# Designing a minibinder against Synchytrium Pcc1

## The starting design

The starting design is a 67-residue minibinder with two helices and a small sheet. It sits against a strand and a long helix of its target, the transcription factor Pcc1 from Synchytrium. All structures here are predicted, and every binding outcome is inferred from them rather than measured.

Target sequence: MTSNASLPYKAELHIPFPTSRQAHIARTVLQVDKDPRPSESNKELAVLDGNVLHVIYRANSLKLARAAVNGFMDHVILVIQTLESFDDEAAI

Starting binder sequence: MSLKETKEELKNQLITLIVKGKVSEMKPIFDKDINEVVSFEYYKYEDGERVVMSEDEFDEYKEKINN

Modelled complex:
Amino acid sequence: MTSNASLPYKAELHIPFPTSRQAHIARTVLQVDKDPRPSESNKELAVLDGNVLHVIYRANSLKLARAAVNGFMDHVILVIQTLESFDDEAAI
Amino acid sequence: MSLKETKEELKNQLITLIVKGKVSEMKPIFDKDINEVVSFEYYKYEDGERVVMSEDEFDEYKEKINN
Repeated sequence: MTSNASLPYKAELHIPFPTSRQAHIARTVLQVDKDPRPSESNKELAVLDGNVLHVIYRANSLKLARAAVNGFMDHVILVIQTLESFDDEAAI
Repeated sequence: MSLKETKEELKNQLITLIVKGKVSEMKPIFDKDINEVVSFEYYKYEDGERVVMSEDEFDEYKEKINN
């Protein structure tokens, strides 16, 4: 990885969604939340196997990696709750 | 699979944490009342065995292996 030496901490997550559409919506929404300090941390998001959101966070310190994961977990929970509300209301 | 199951898988996920080529795992600990992450548990691998560490123990461990 081209930035591996300057960002040596890597956190990797896999989040399976019921459908590919939901995984892509989640990816799109979560990509909008850019890292405020991209030289100190960054994230990469992709949808794998049609419905698994793959998340890689890289950071230059453990504290920053931990904080990034914590913030991301809060954000993805909000995305899941939003997707749940669409299912409950039925498509209009 | 449902979004409820997605949320449960997220809450139980072991997050792969790689530090200078050394693999560890971290698990978020959720408070069920506020549904937020309140701490992390950490795991290291010694001779193929998973060893559980608190956040403080992990911070000490990682500081040792960073040098």

Residues belong to the binder unless marked as the target's. Strand 1 pairs with the target's strand through backbone hydrogen bonds from Thr16 and Ile18. Helix 1 lays Leu3, Thr6 and Leu10 across a hydrophobic patch that includes target Phe17, Met73 and Ile80. Strands 2 and 3 cover the long target helix, and helix 2 reaches target Leu62 and Arg66.

## The face against the long target helix

The first variant combines Lys7 to Ser, Leu10 to Phe, Phe40 to Leu and Glu55 to Gln. Lys7 and Glu55 form salt bridges with target Glu84 and Arg66, respectively. Leu10 rests against target Ile15, Met73 and Val76, and Phe40 against target Arg66, Val69 and Asn70. Predicted binding trails that of the starting design, which remains the working design, the one on which further replacements are made. The variant cannot be placed reliably on the target, so its contacts offer no explanation.

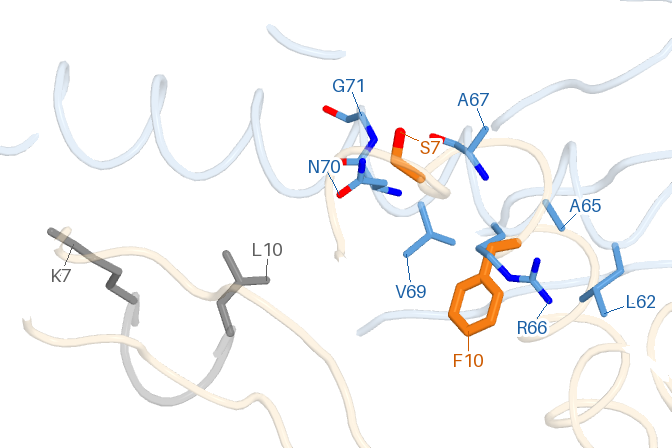
Leu10 to Phe and Lys7 to Ser, overlaid on the starting pose, with old side chains gray, new ones orange and target residues, including Arg66, Val69 and Asn70, blue. Here and below, any dashes link polar atoms that lie close in one sampled model; some don't hold up in repeat predictions, and the text doesn't count them.

Asn35 to Asp changes a strand 3 residue that only grazes target Ile77 and Gln81. Following this replacement, the target is expected to be bound about as well as by the working design, so Asn stays. Asp lies closer against target Ile77, but probably too near the rim to matter.

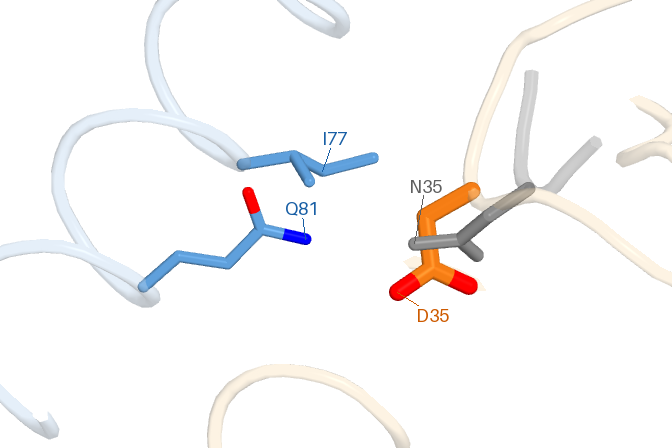
Asn35 to Asp beside target Ile77 and Gln81.

## The paired strand and the end of helix 2

Ile18 to Thr alters a residue that shares a backbone hydrogen bond with target Lys10 and also leans against it. Predicted binding goes up, and the variant becomes the working design. Thr keeps the backbone bond without the packing, while Leu10 gains contact with target Ile77 and Glu36 comes close to target Asp74. Thr is branched like Ile and suits a strand, and its polarity may be a better match beside a lysine.

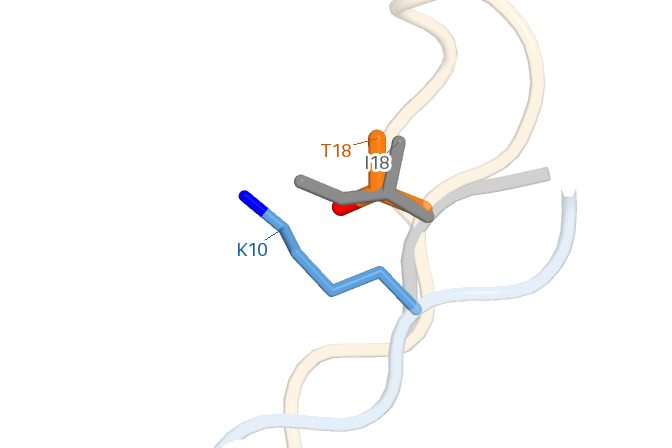
Ile18 to Thr opposite target Lys10.

Leu17 to Val shortens the neighboring side chain, which touches target Leu62. Were the binder to take on this replacement, the computed result would be essentially no change in binding, and Leu is retained. Val only brushes target Lys10, Ala11 and Leu62, suggesting that the leucine's contact contributes little.

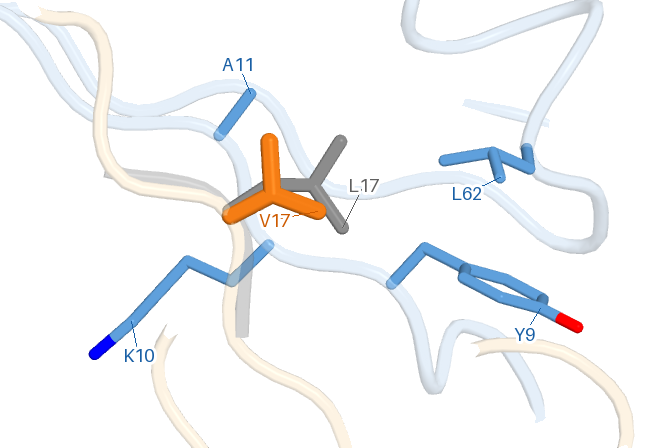
Leu17 to Val near target Lys10, Ala11 and Leu62.

Glu63 to Asp shortens a helix 2 residue in faint contact with target Tyr9 and Leu62. Modelled binding falls behind that of the working design, and Glu stays. Asp has no lasting contact, and packing is lost between Leu10 and target Ile77 and between Leu17 and target Leu62, though two hydrogen bonds appear elsewhere. A shift in how the binder sits may be responsible.

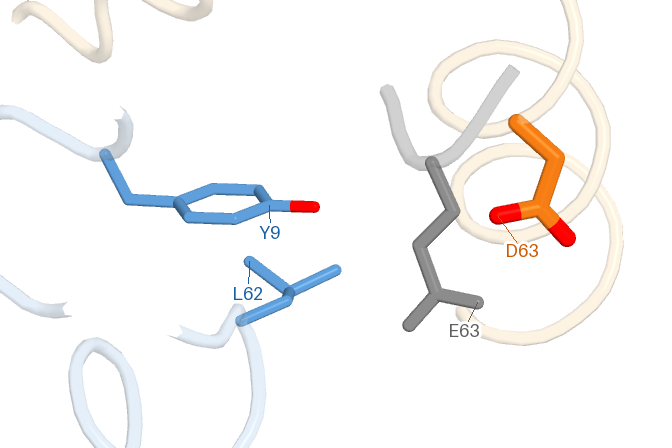
Glu63 to Asp near target Tyr9 and Leu62.

The next variant carries Lys11 to Val, Glu36 to Lys, Lys62 to Ile and Asn66 to Arg. Lys11 has no stable contact, Glu36 lies near the like charge of target Asp74, Lys62 touches target Leu62, and Asn66 meets target Pro8 and Tyr9. Following these replacements, the target is predicted to be bound better, and all four enter the working design.

Ile62 now touches both target Tyr9 and Leu62, and binder Arg66 hydrogen-bonds to that tyrosine. Val11 grazes target Met73 and Ile77, and Lys36 grazes target Asp74. Relief of charge repulsion and added hydrophobic contact are plausible causes, but no single replacement can be credited. The gain comes despite loss of the Lys7 salt bridge.

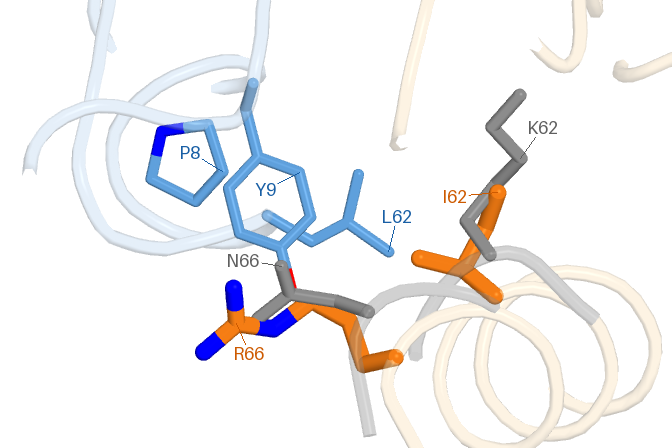
Asn66 to Arg and Lys62 to Ile with target Pro8, Tyr9 and Leu62.

## The two binder helices and the rim

Leu3 to Phe, Leu10 to Lys, Glu55 to Ala and Asp59 to His come together. Leu3 nestles among target Pro18, Ile80 and Leu83, Leu10 covers target Ile15, Met73 and Val76, and both acids pair with target Arg66. Predicted binding is far down against the working design, and the variant is dropped. Phe3 and Ala55 make no lasting contact, Lys10 moves to target Phe17 and Ile80, and His59 meets target Leu62. Met1 also loses its contacts. A charge in the hydrophobic patch may help displace helix 1, though it is not tested alone.

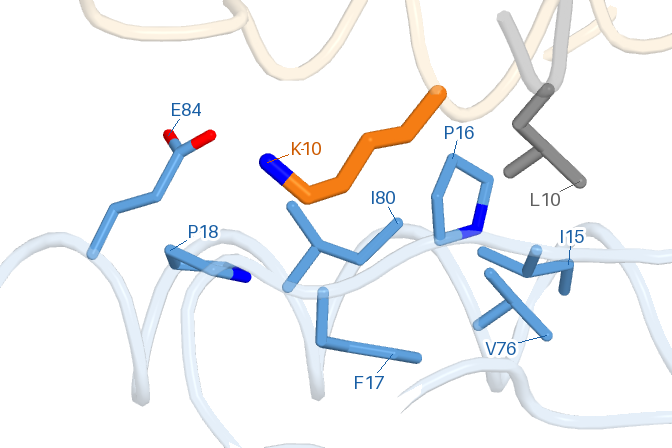
Leu10 to Lys among target Ile15, Phe17, Val76 and Ile80.

Another variant introduces Lys7 to Phe, Val11 to Tyr, Gln13 to Phe and Asp59 to Tyr. Lys7 touches target Ile80, Val11 skims the long target helix, Gln13 hydrogen-bonds to the backbone of target His14, and Asp59 pairs with target Arg66. Were the binder to adopt these, the predicted result would be a large loss of binding, so none is kept. Phe7 spreads along the target helix, Tyr11 finds no steady partner, Phe13 lies on target His14 and Ile15, and Tyr59 meets target Leu62. Phe cannot supply glutamine's side-chain hydrogen bond, which may be part of the cost.

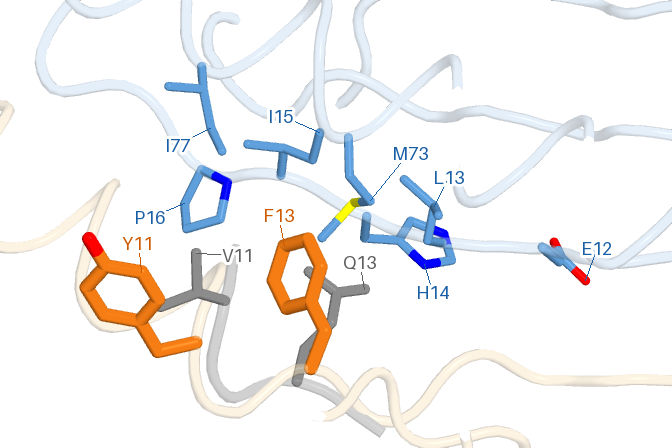
Gln13 to Phe and Val11 to Tyr near target His14, Ile15, Met73 and Ile77.

Asn35 to Asp is tried on the current working design, where Asn still skims target Ile77 and Gln81. Computed binding resembles that of the working design, which is unchanged. Asp forms a hydrogen bond to target Gln81, but a bond at the rim may gain little over bonds to water.

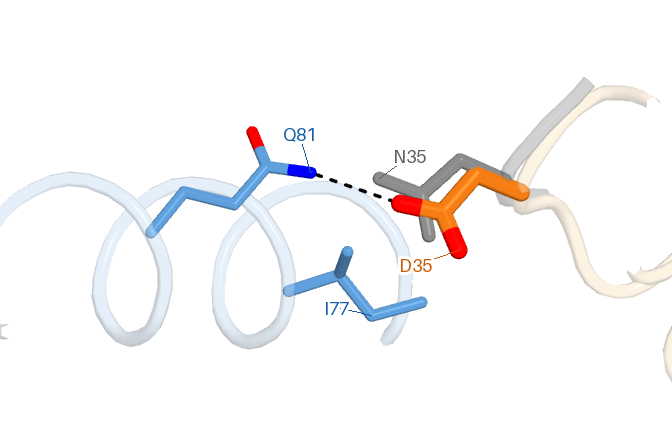
Asn35 to Asp with target Ile77 and Gln81.

Asp56 to Lys reverses a charge on helix 2, at a position with no regular target contact. After this replacement, the target is expected to be bound about equally well, and Asp stays. Lys56 also remains clear of the target, and a new salt bridge from Lys36 to target Asp74 brings no evident benefit.

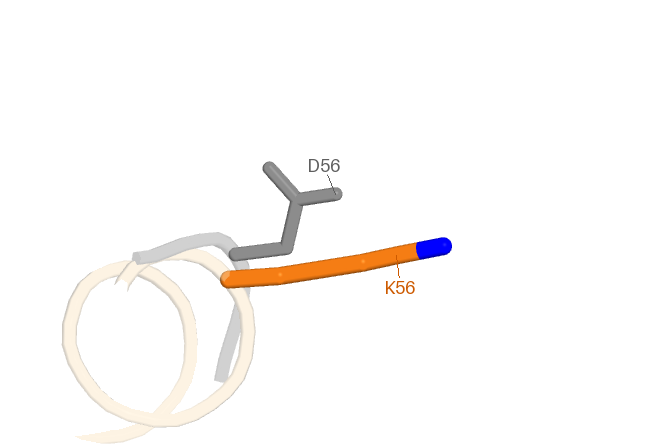
Asp56 to Lys, with no target residue close enough to draw.

Glu9 to Ala, Glu49 to Val, Glu57 to Gln and Asp59 to Gly remove four acids. Glu9 rests on target Pro16, Asp59 pairs with target Arg66, and the other two have no steady contact. Modelled binding is up, and this becomes the working design.

Ala9 still meets target Pro16, Val49 and Gln57 stay off the interface, and Gly59 gives up the salt bridge. The sheet gains contacts: Met26 with target Arg66, Val37 with target Asn70, and Phe40 with target Met73. Some contacts of Tyr42, Ile62 and binder Arg66 lapse. Closer seating of the sheet or reduced negative charge could explain the gain, which belongs to the four replacements as a group.

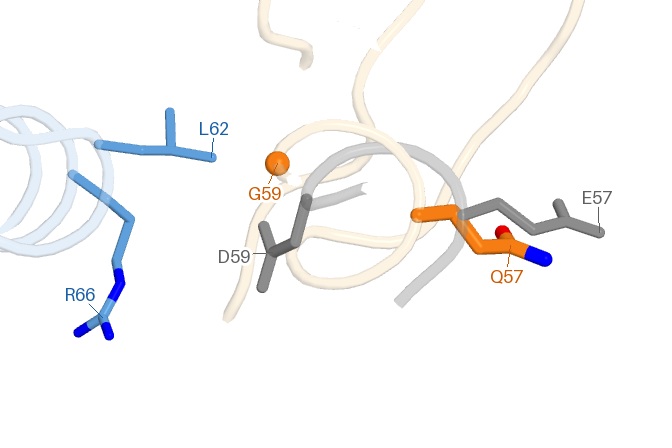
Asp59 to Gly and Glu57 to Gln near target Leu62 and Arg66.

## The sheet and its flanks

Gln13 to Asn, Thr18 to Val, Phe40 to Leu and Ile62 to Glu are combined. Gln13 bonds to target His14, Thr18 pairs with target Lys10, Phe40 spans target Arg66, Val69, Asn70 and Met73, and Ile62 touches target Tyr9. Adopting them would bring a large predicted loss of binding, so the working design stands. Asn13 hardly reaches target His14, Leu40 misses target Met73, and Val37 parts from target Asn70. Val18 keeps the pairing, and Glu62 hydrogen-bonds to target Tyr9. Shorter reach at positions 13 and 40 is a likely contributor.

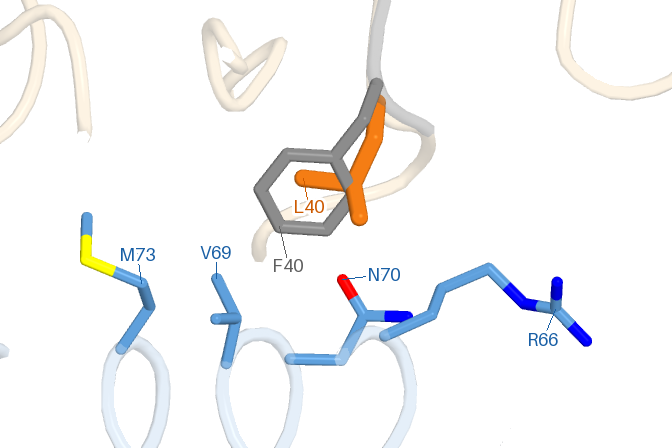
Phe40 to Leu against target Arg66, Val69, Asn70 and Met73.

Val23 to Ile enlarges a strand 2 residue that has no persistent target contact. Predicted binding is similar to that of the working design, and Val is retained. Ile does not engage the target either, which probably explains the indifference.

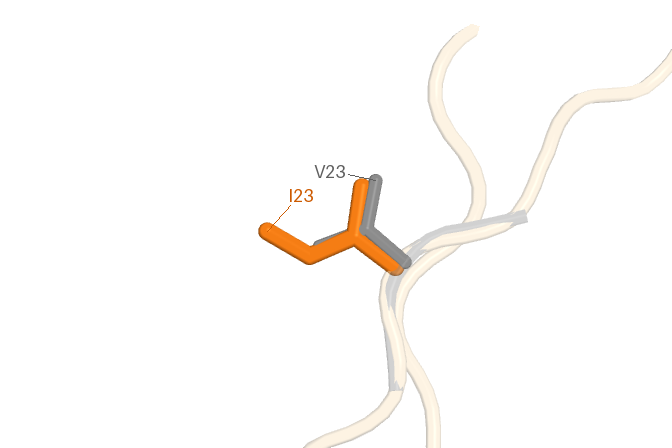
Val23 to Ile, with no target residue near enough to show.

The next variant has Ile15 to Tyr, Lys36 to His, Val37 to His and Phe40 to Met. Binder Ile15 touches target Leu13, Lys36 brushes target Asp74, and Val37 and Phe40 both cover target Asn70 and Met73. Following these replacements, the target is predicted to be bound far worse, and none is carried forward. Tyr15 extends to target Val69 and Met73, both histidines hydrogen-bond to target Asp74, and Met40 makes only glancing contact. The new polar bonds apparently fail to make up for disturbed hydrophobic packing.

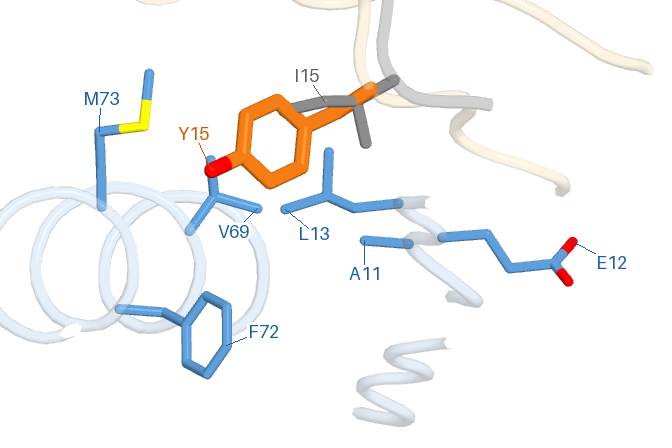
Ile15 to Tyr among target Leu13, Val69, Phe72 and Met73.

Asn35 to Asp returns, with Asn again at the fringe of target Ile77 and Gln81. Computed binding is flat against the working design, and Asn stays. The hydrogen bond to target Gln81 reappears, while Glu55 loses some packing against target Arg66. This rim position seems to accept either side chain.

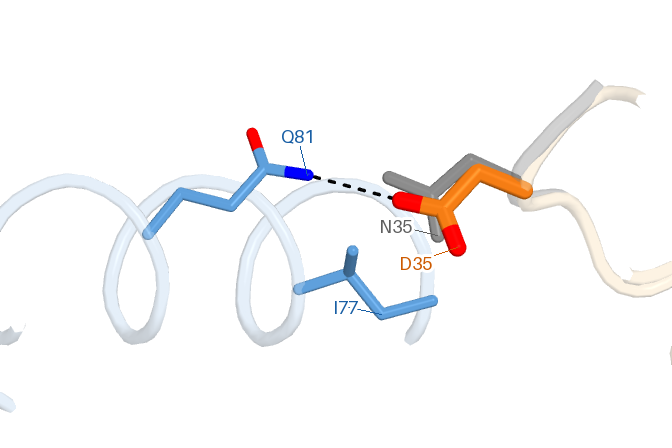
Asn35 to Asp next to target Ile77 and Gln81.

Leu3 to Val, Lys4 to Gln, Glu55 to Asp and Phe58 to Leu alter both helices. Leu3 contacts target Pro18, Gln22, Ile80, Leu83 and Glu84, the last of which Lys4 grazes. Glu55 and Phe58 touch target Leu62, and Glu55 also pairs with target Arg66. Were the binder to take these on, modelled binding would fall steeply, so they are set aside. Val3 no longer reaches target Gln22 or Leu83, and Asp55 keeps the salt bridge without the packing. Gln4 and Leu58 retain their predecessors' partners. The shorter side chains may leave both ends of the interface underfilled.

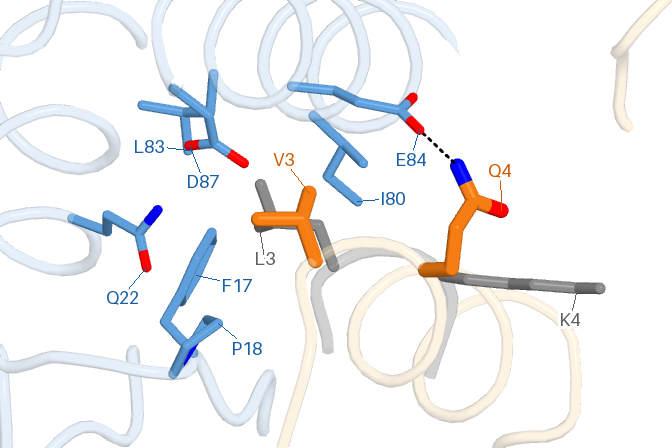
Leu3 to Val and Lys4 to Gln near target Pro18, Gln22, Ile80, Leu83 and Glu84.

Lys4 to Arg, Val11 to Asp, Thr18 to Asn and Phe58 to Trp form another variant. Lys4 and Val11 lightly touch the long target helix, Thr18 pairs with target Lys10, and Phe58 rests on target Leu62. Predicted binding trails far behind that of the working design, which is kept. Arg4 and Asp11 have no lasting contacts, Asn18 retains only the backbone bond, and Trp58 still meets target Leu62. Val37 loses its hold on target Asn70. An acid beside the hydrophobic patch and the weaker strand preference of Asn may both contribute.

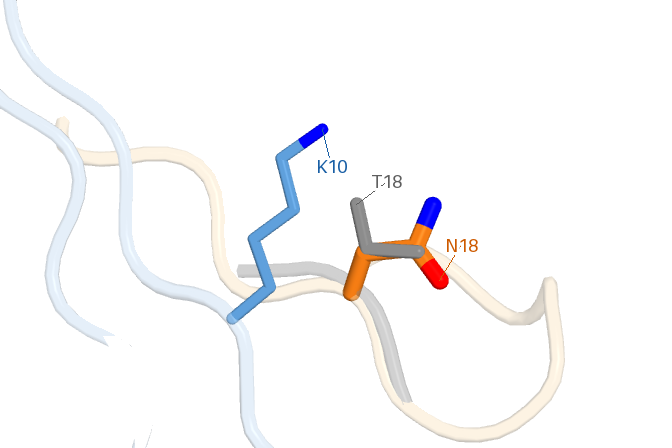
Thr18 to Asn opposite target Lys10.

## The whole interface

The best design overall carries Ile18 to Thr; then Lys11 to Val, Glu36 to Lys, Lys62 to Ile and Asn66 to Arg; then Glu9 to Ala, Glu49 to Val, Glu57 to Gln and Asp59 to Gly. It is predicted to bind far better than the starting design, with a confidently modelled interface.

Final binder sequence: MSLKETKEALVNQLITLTVKGKVSEMKPIFDKDINKVVSFEYYKYEDGVRVVMSEDQFGEYIEKIRN

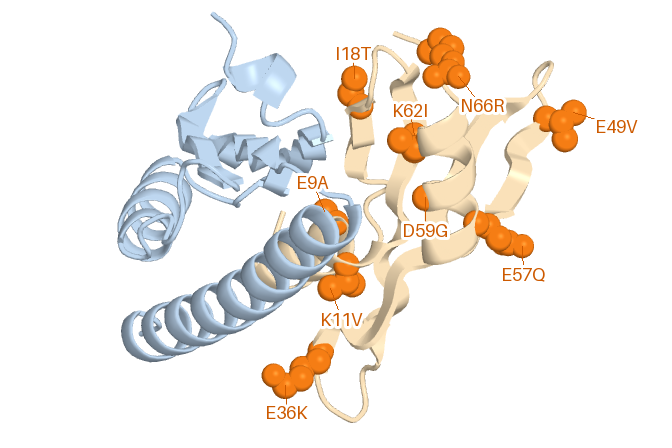
The final complex, with the target pale blue, the binder pale orange and side chains that differ from the start as orange spheres.

The predictions favor a binder that pairs with the target's strand and covers the adjoining hydrophobic surface. Positions 16 and 18 supply backbone bonds to target Glu12 and Lys10, and Thr in place of Ile18 is the only gain traced to a single replacement. The favored designs keep Leu3 and Leu10 on the hydrophobic patch, Gln13 within bonding reach of target His14, and Val37 and Phe40 over target Asn70 and Met73. On helix 2, Glu55 pairs with target Arg66, while hydrophobic Phe58 and Ile62 meet target Leu62 and Tyr9.

The predictions tend to disfavor shorter side chains at positions 3, 13, 40 and 55, a charge at position 10, an acid at position 11 or facing target Asp74, and several added aromatics at once, although this evidence comes from combined replacements. Glu63 to Asp is unfavorable on its own. The salt bridges from positions 7 and 59 appear dispensable, and an extra hydrogen bond at position 35 brings no predicted gain.